The target is a TIGR03086 family protein from Acidimicrobiales, possibly a single domain of it: MDATAAMKQSDELLSGLIAGLTAEHRELRTPCDQWNVHELVDHICSGTHGIAGGLAGEAPPDEQPDFMAEGPANAWREAAAHLSAVATPEVLNSLHEMPFGHVPGEAAVGLIVADQVTHAWDLAKATDQPYSPSDELAQFALNTWHGFAPAEGRTGDAFKPAIEISDDAPLVDRLAAYTGRQP

The starting binder is a nanobody, numbered sequentially along its chain: QVQLQESGGGLVQPGGSLRLSCSASGSSLRFYIMGWYRQALGKQRELVANILSNGEAYYIDSVKGRFTISRDNAKNMVYLQMNSLKPEDTAVYFCNASRLSPKGIFEKIEYWGQGTQVTVSS

The predicted pose of the binder on its target:
Amino acid sequence: MDATAAMKQSDELLSGLIAGLTAEHRELRTPCDQWNVHELVDHICSGTHGIAGGLAGEAPPDEQPDFMAEGPANAWREAAAHLSAVATPEVLNSLHEMPFGHVPGEAAVGLIVADQVTHAWDLAKATDQPYSPSDELAQFALNTWHGFAPAEGRTGDAFKPAIEISDDAPLVDRLAAYTGRQP
Amino acid sequence: QVQLQESGGGLVQPGGSLRLSCSASGSSLRFYIMGWYRQALGKQRELVANILSNGEAYYIDSVKGRFTISRDNAKNMVYLQMNSLKPEDTAVYFCNASRLSPKGIFEKIEYWGQGTQVTVSS
Repeated sequence: MDATAAMKQSDELLSGLIAGLTAEHRELRTPCDQWNVHELVDHICSGTHGIAGGLAGEAPPDEQPDFMAEGPANAWREAAAHLSAVATPEVLNSLHEMPFGHVPGEAAVGLIVADQVTHAWDLAKATDQPYSPSDELAQFALNTWHGFAPAEGRTGDAFKPAIEISDDAPLVDRLAAYTGRQP
Repeated sequence: QVQLQESGGGLVQPGGSLRLSCSASGSSLRFYIMGWYRQALGKQRELVANILSNGEAYYIDSVKGRFTISRDNAKNMVYLQMNSLKPEDTAVYFCNASRLSPKGIFEKIEYWGQGTQVTVSS
């Protein structure tokens, strides 16, 4: 699976979960200690805009916009569209200086997609919705994490230590466990 | 804290080869994306090559096919094999180690070596 296909499937995954949100979900806690549901969606959108802006060579804004002003569905639609618009073949094949390192645009898109797919698990858990990425997307995210975030030596809240799991467990469970989430 | 020390620089004729080495202390390199950067006189430092923890490597266009980055995690070493050297490859070469910040993918922690001079002169 290439990064463009993964980006489209991640968009579909998150769009489905966000469409399932209700007013009662907004303040629910997520598996991420620092975010309720509303704050998690805002974080996903902000991060997606940030990577898209970096790939396009856009100066970061002095103040972060209120991406959630017209609700979570609009916020995600705009963030996903921003990333899709900048992910041209030229950008994907060029090296970029990103907050996480100096990598090809394809690798940067892969990393934000892996982050999106991982946070989709958090959102699904918090809102009691099914978590159903394709096996191909789950494998893509897992491979991306193996390259950028080795399991050992983690101390942060975003990436807790990997949880041990069988190699024959479902891919979605192996992805969650690798990122420190209990399947 | 990671401490990085480069070696293997020198003077070489065009078409020649050099192998740069980077040794690390203070932490295992397996936790890091490793890279080589270079800075020519009067120029900004630029990436030459990166290698991810899983061994996936990236190169700038001007060195593709001529340079190879590799890592030996057991010896805590990173290498840059430089073949078919050209005068434009003349620079100070720096080893870099970086990893994702504990706060997530939007920040990195990185360390630099002191550099080793490579001079390609006819």

Every structure and outcome here comes from computer prediction, with no laboratory measurement behind it.

The first mutant makes four swaps in the binder: p.Phe31Val, p.Leu52Tyr, p.Lys103Asn and p.Gly104Thr. Where these are made, predicted affinity slips. Val31 still meets the target's Glu152, and Asn103 gains a hydrogen bond to the backbone of its Asp157. But Tyr52 leans on the target's Phe148 instead of Gly147, and the binder's Ser53 loses its backbone hydrogen bond to that glycine. Perhaps the larger ring pushes CDR2 out of place. We keep the starting design.

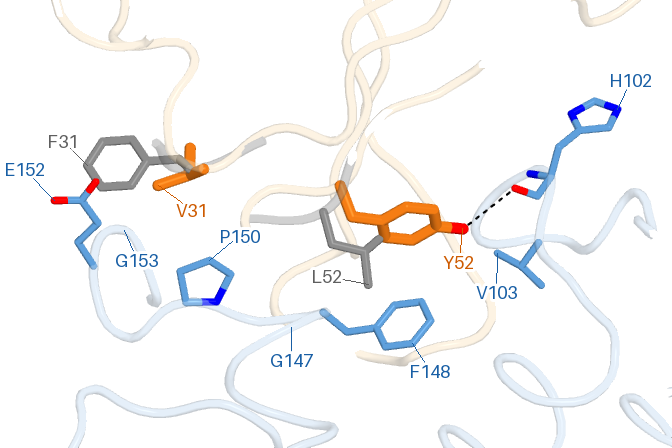
p.Leu52Tyr and p.Phe31Val near the target's Gly147, Phe148 and Glu152, with old side chains gray, new ones orange and target residues blue. Here and below, any dashes link polar atoms that lie close in one sampled model; only those that persist from model to model count as bonds in the text.

With p.Gly104Tyr and p.Ile105Trp, both in CDR3, the binder is expected to bind about as tightly. Ile105 rests against the target's Leu111, Ile112, Asp115 and Trp145. Tryptophan gives up Trp145 and reaches Gly47 and Ile51, which the binder's Phe106 leaves as the pose shifts. Tyr104 finds no lasting partner. It looks as though one greasy side chain simply takes over another's ground, so nothing is carried forward.

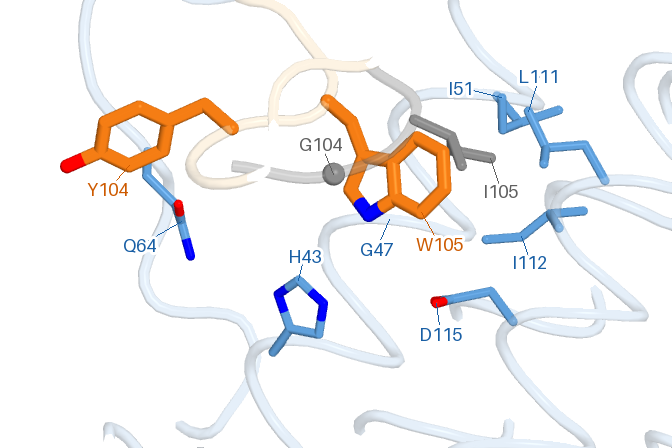
p.Ile105Trp and p.Gly104Tyr, with the old binder laid onto the new pose, near the target's Gly47, Ile51, Leu111 and Ile112.

In the modelled complex, the mutant with p.Pro102Ser and p.Ile105Tyr binds about as favorably as the best design so far. Ser102 settles against the target's Asp157, which proline only grazed. Tyr105 covers the target's Ile51, Phe100, Leu111 and Ile112 and hydrogen-bonds to Asp115. Again, though, the binder's Phe106 leaves the target's His43, Gly47 and Ile51. Gains and losses plausibly cancel, and we stay with the start.

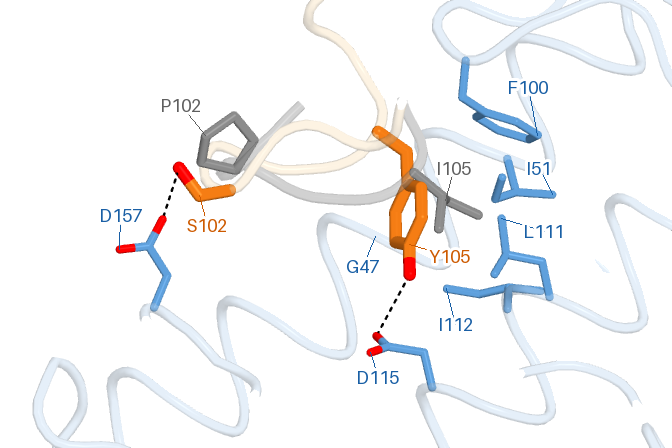
p.Ile105Tyr and p.Pro102Ser, with the old binder laid onto the new pose, near the target's Leu111, Asp115 and Asp157.

Compared with the best design so far, combining p.Phe31Arg, p.Leu52Asp, p.Tyr58Gly and p.Arg99Leu produces far looser predicted binding. The original residues touch the target's Glu152, Gly147 and Pro104, and hydrogen-bond to its Gly153 backbone, respectively. The mutant cannot be placed reliably, so we have no new contacts to read. Removing so much nonpolar surface across the loops may be too much at once, and we drop these swaps.

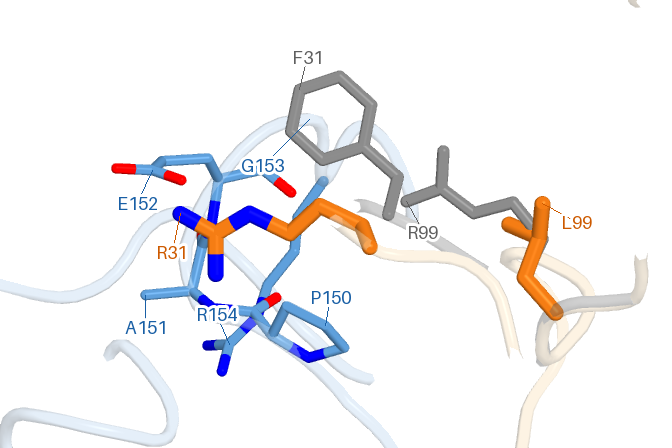
p.Phe31Arg and p.Arg99Leu, laid onto the earlier design's pose, near the target's Pro150, Glu152 and Gly153.

The predicted effect of p.Ser53Val, p.Tyr58Lys, p.Leu100Ile and p.Phe106Ile is a reduction in binding. Val53 adds the target's Phe148, Lys58 stays on its Pro104, and Ile100 trades its Phe100 for Leu111 and Phe159. Ile106 keeps the target's Gly47 and Ile51 but misses His43 and Ile112, which the ring reached. The salt bridge from the binder's Arg30 to the target's Glu152 also goes. Any of these changes could contribute, and none is kept.

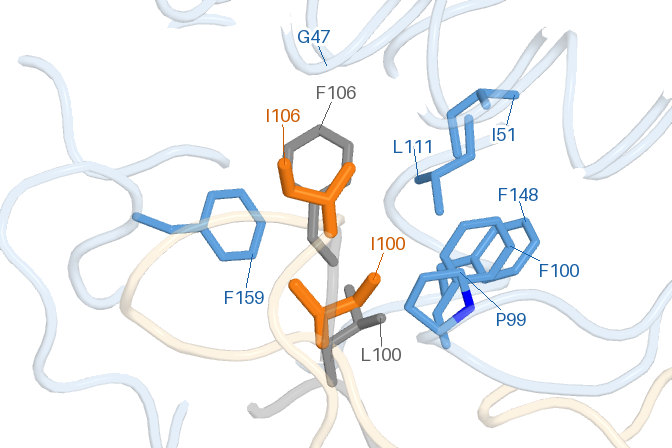
p.Phe106Ile and p.Leu100Ile near the target's Gly47, Ile51, Phe100, Leu111 and Phe148.

Assuming the binder acquires p.Leu52Tyr and p.Ile105Val, the complex is predicted to be far less stable. No trustworthy pose emerges. Valine, a carbon shorter than isoleucine, may underfill the space by the target's Leu111, Ile112 and Trp145. But the binder's Tyr52 has now appeared in both this setback and the first, so we cannot blame valine alone. The starting design stands.

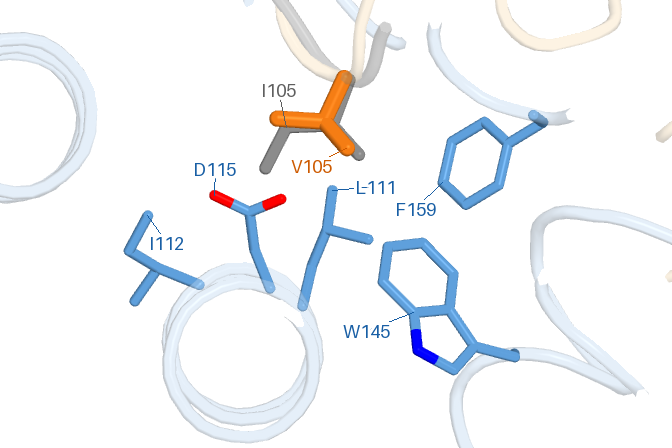
p.Ile105Val beside the target's Leu111, Ile112, Asp115 and Trp145.

Where p.Ser53Met is made on its own, predicted affinity climbs. This CDR2 residue keeps its backbone hydrogen bond to the target's Gly147 and its contact with Pro150, and now also lies along Phe148 and Ala149. The binder's Phe31 reaches the target's Pro150 as well. The long, flexible side chain probably covers nonpolar surface that serine left open. This becomes the best design so far.

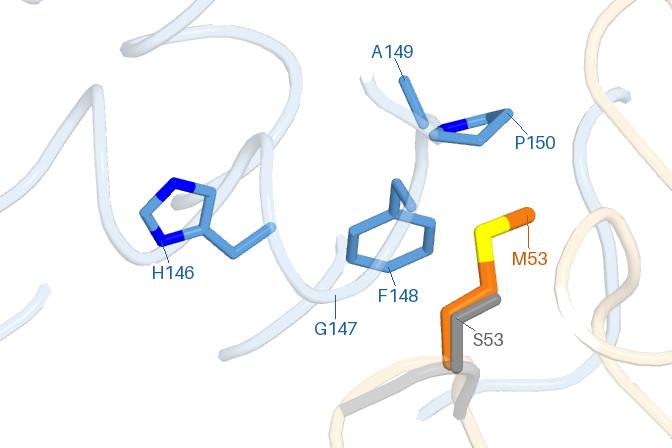
p.Ser53Met beside the target's Gly147, Phe148, Ala149 and Pro150.

With p.Tyr58Phe and p.Pro102Asp added, the binder is expected to bind more tightly. Without its hydroxyl, the ring at 58 touches the target's Val103 as well as Pro104, a nonpolar pair that should suit phenylalanine. Asp102 sits against the target's Gly156, which proline only brushed, while the binder's Leu100 lets go of the target's Phe148. We cannot divide the credit, and both swaps go forward.

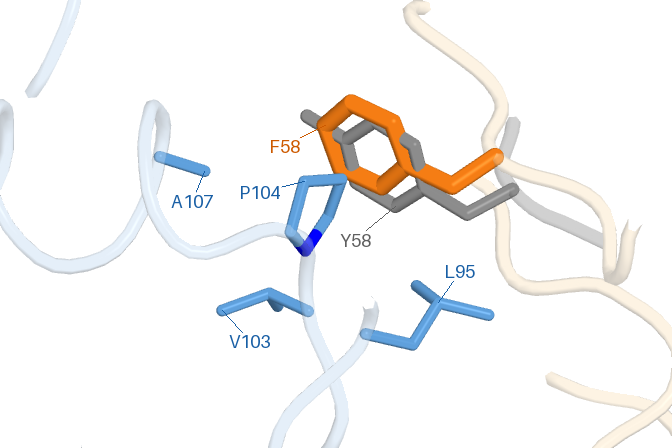
p.Tyr58Phe near the target's Leu95, Val103 and Pro104.

In the modelled complex, the mutant with p.Asp102Tyr and p.Phe106Gln binds far less favorably than the best design so far. Tyr102 only skims the target's Thr155 and Gly156. Phe106 lay against the target's helical His43, Gly47 and Ile51, whereas glutamine hardly engages that surface. A polar amide is likely a poor substitute for a ring there, though the swap at 102 may share the cost. We keep neither.

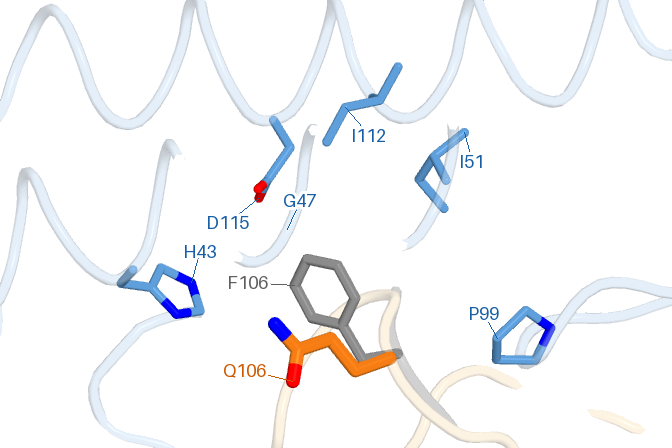
p.Phe106Gln near the target's His43, Gly47, Ile51 and Pro99.

Compared with the best design so far, p.Asn54Asp produces roughly equivalent predicted binding. Aspartate keeps the target's Gly147 and loses His146, while the binder's Arg99 picks up a hydrogen bond to the target's Gly153 backbone. This CDR2 position seems to tolerate a negative charge of similar shape without profiting from it. Asn54 stays.

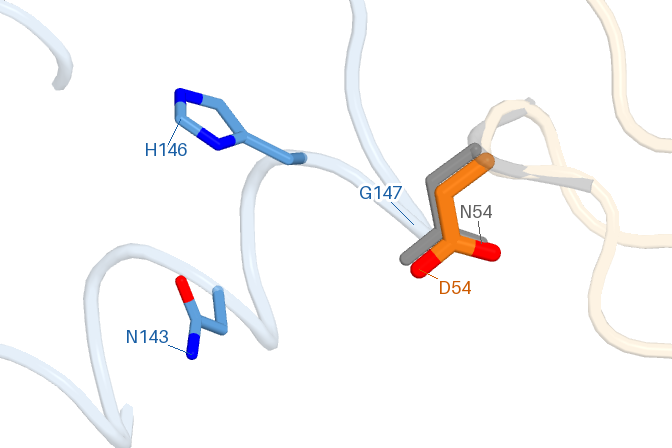
p.Asn54Asp beside the target's Asn143, His146 and Gly147.

The predicted effect of p.Met53Leu, p.Asn54Ser, p.Phe58Asn and p.Glu107Met is weaker binding. Leu53 lacks the backbone hydrogen bond to the target's Gly147, Ser54 holds nothing steadily, and the binder's Leu52 comes away from the target's Gly147 and Phe148. Asn58 exchanges the target's Val103 for Leu95, while position 107 remains peripheral. CDR2 appears to be loosening despite new hydrogen bonds elsewhere, and we discard the set.

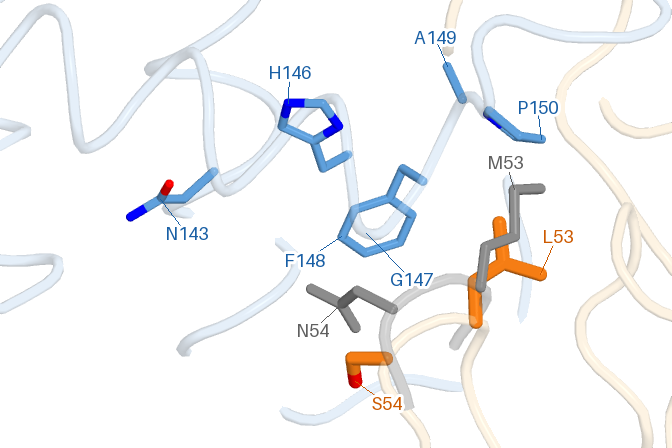
p.Met53Leu and p.Asn54Ser near the target's His146, Gly147, Phe148 and Pro150.

Assuming the binder acquires p.Leu29Thr, p.Arg30Asn, p.Ile33Met and p.Met53Ser, the complex is predicted to be more stable. In CDR1, Asn30 trades the salt bridge with the target's Glu152 for hydrogen bonds to Asp157 and the Gly153 backbone. Met33 moves from the target's Phe148 to Gly101 and Val103. The binder's unchanged Tyr32 now meets the target's Phe100 and Phe148 and hydrogen-bonds to the Phe100 backbone. The restored Ser53 bonds to the target's backbone at His146 and Gly147, and Thr29 makes no steady contact.

Notice that methionine helped at 53 earlier, yet this set does well without it. A reseated CDR1 may be why, although no swap is isolated. All four go forward.

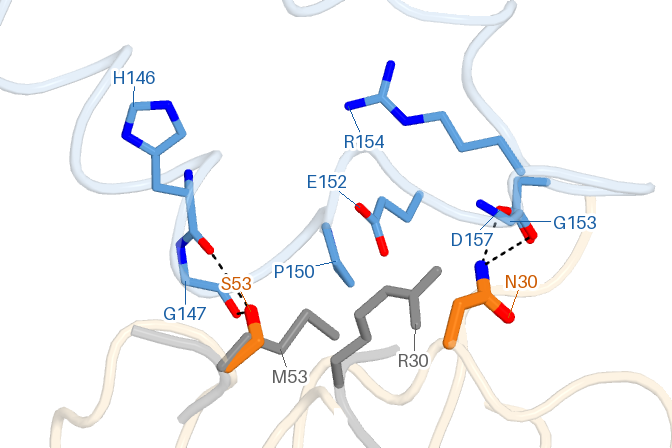
p.Met53Ser and p.Arg30Asn near the target's His146, Gly147, Gly153 and Asp157.

Where p.Tyr32His is made, predicted affinity is essentially preserved. Histidine retains the hydrogen bond to the target's Phe100 backbone and the contact with Phe148. It no longer lies against Phe100, but the binder's Leu100 now does. A smaller ring seems able to do much the same job, and we keep tyrosine.

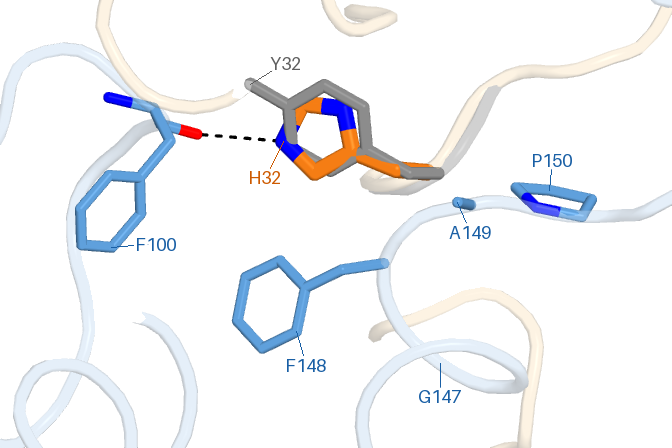
p.Tyr32His near the target's Phe100, Gly147 and Phe148.

With p.Leu52Val and p.Lys108Thr, the binder is expected to bind less tightly. Val52 still touches the target's Gly147 and Phe148, but the binder's Ser53 and Asn54 lose the target's Pro150 and His146, respectively. Thr108 keeps the target's Phe100, gives up Gly101 and hydrogen-bonds to the Pro99 backbone. Shorter, branched side chains may fit less snugly at either site. Both swaps are set aside.

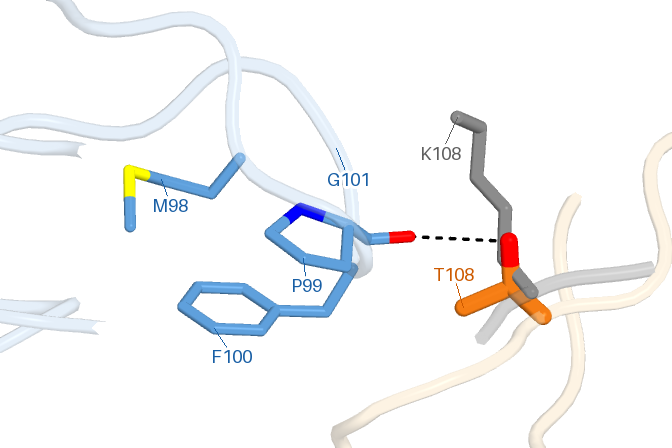
p.Lys108Thr near the target's Pro99, Phe100 and Gly101.

In the modelled complex, the mutant with p.Leu100Ala and p.Glu107Asp binds about as favorably as the best design so far. Ala100 loses leucine's contact with the target's Ala149, and Asp107 drops an already faint one with Pro99. The binder's Ile105 shifts from the target's Asp115 and Trp145 toward Phe100 and Phe148, which may compensate. Neither original side chain looks essential here, but without a gain we leave them in place.

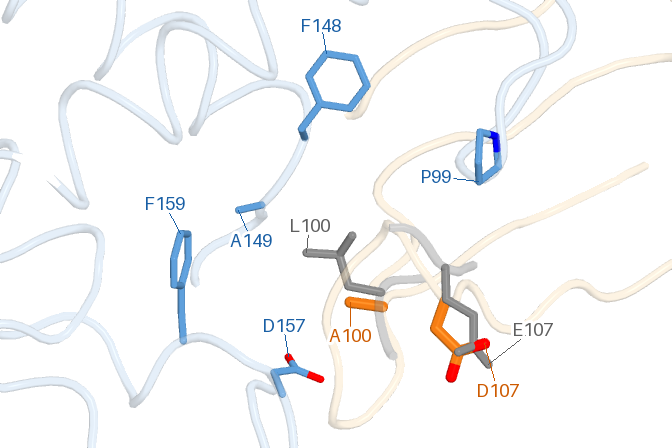
p.Leu100Ala and p.Glu107Asp near the target's Pro99, Ala149 and Asp157.

Compared with the best design so far, p.Asn30Ser produces about equivalent predicted binding. Asparagine's hydrogen bonds to the target's Gly153 and Asp157 give way to one with the Glu152 backbone, plus a contact with Pro150. This target loop seems to offer a small polar residue alternative partners. We retain Asn30.

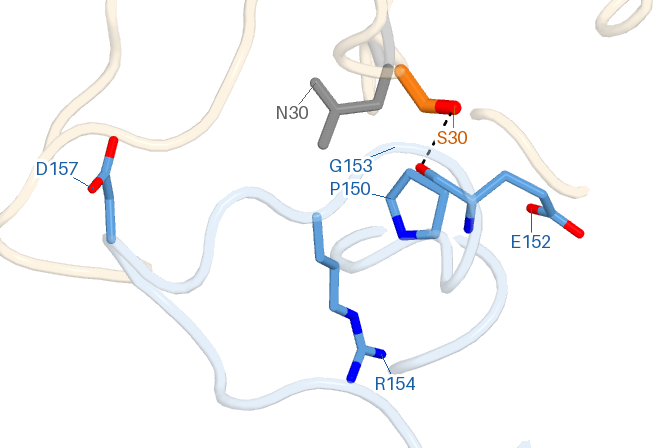
p.Asn30Ser near the target's Pro150, Glu152, Gly153 and Asp157.

The predicted effect of p.Ser28Ala, p.Met33Arg, p.Tyr59Asn and p.Ile105Arg is a large reduction in binding. Positions 28 and 59 had only marginal contacts to begin with. Arg33 abandons the target's Gly101 and Val103. Arg105 leaves the target's Leu111, Ile112, Asp115 and Trp145, forming no salt bridge with that aspartate. Burying a charge is costly, which may be why both arginines stay off these largely nonpolar patches. We keep none of this.

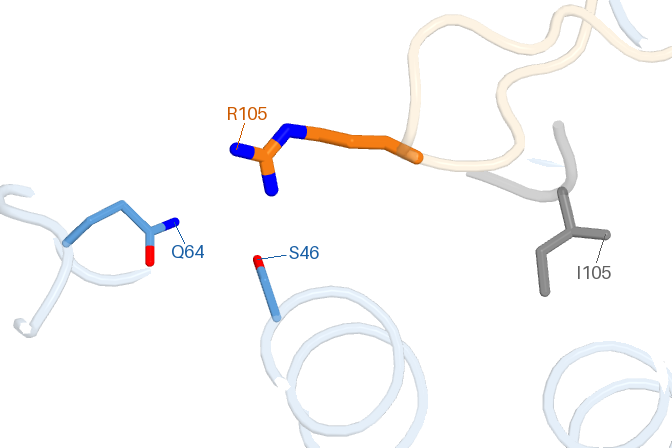
p.Ile105Arg, with the old binder laid onto the new pose, near the target's Ser46 and Gln64.

Assuming the binder acquires p.Asn50Phe, p.Ser53Gln, p.Gly104His and p.Ile105Leu, the complex is predicted to be far less stable. Phe50 reaches the target's Val103 and Pro104 but cannot make asparagine's side-chain hydrogen bond to the His102 backbone. Gln53 keeps the target's Pro150 but loses the bonds to His146 and Gly147. Neither His104 nor Leu105 holds the target steadily. Several anchors go together, so we cannot say that leucine alone would fail, and the set is dropped.

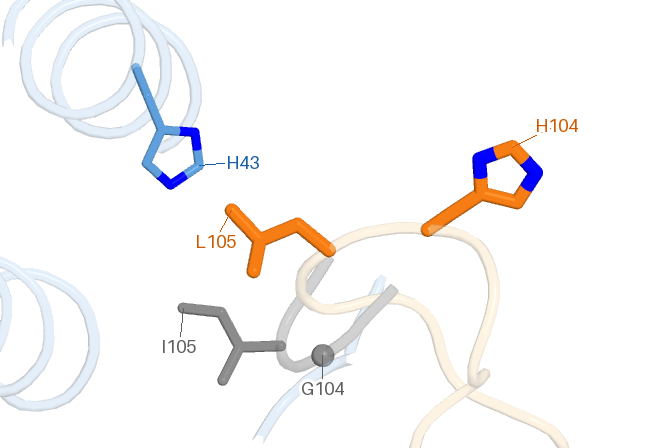
p.Ile105Leu and p.Gly104His, with the old binder laid onto the new pose, near the target's His43.

The best design overall therefore carries p.Leu29Thr, p.Arg30Asn, p.Ile33Met, p.Tyr58Phe and p.Pro102Asp, with serine back at 53. It is predicted to bind far better than the start, with a confidently modelled interface.

Its sequence is: QVQLQESGGGLVQPGGSLRLSCSASGSSTNFYMMGWYRQALGKQRELVANILSNGEAFYIDSVKGRFTISRDNAKNMVYLQMNSLKPEDTAVYFCNASRLSDKGIFEKIEYWGQGTQVTVSS

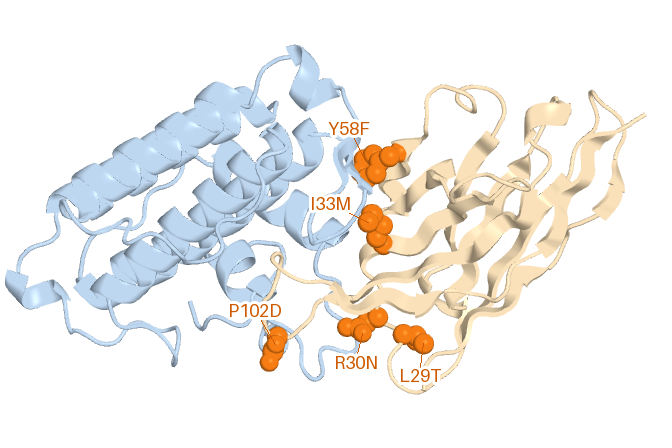
The whole final complex, with the target pale blue, the binder pale orange and side chains that differ from the start as orange spheres.

So what does this target want? In CDR3, the predictions favor substantial hydrophobic side chains: Ile105 against the target's Leu111, Ile112 and Trp145, and Phe106 against its His43, Gly47 and Ile51. Mutants with larger rings at 105 only break even. The binder's Lys108 lies along the target's Phe100 and Gly101, while positions 100 and 107 appear more forgiving.

In CDR2, they favor Leu52 on the target's Gly147 and Phe148, a residue at 53 that preserves the backbone bond to Gly147, Asn50 bonding to the target's His102, and Phe58 over its Val103 and Pro104. The framework's Tyr37 and Leu47 also meet the target's His102. In CDR1, they favor a small polar residue at 30, a ring that can hydrogen-bond at 32, and methionine at 33 against the target's Gly101 and Val103.

The predictions lean against arginine at the binder's 33 or 105, against shrinking 105 or 106, against a polar residue at 106, and against replacing Leu52. Those warnings all come from combined swaps, so they are tentative. Above all, the predictions favor judging the whole interface, because a new contact often comes with the loss of an old one.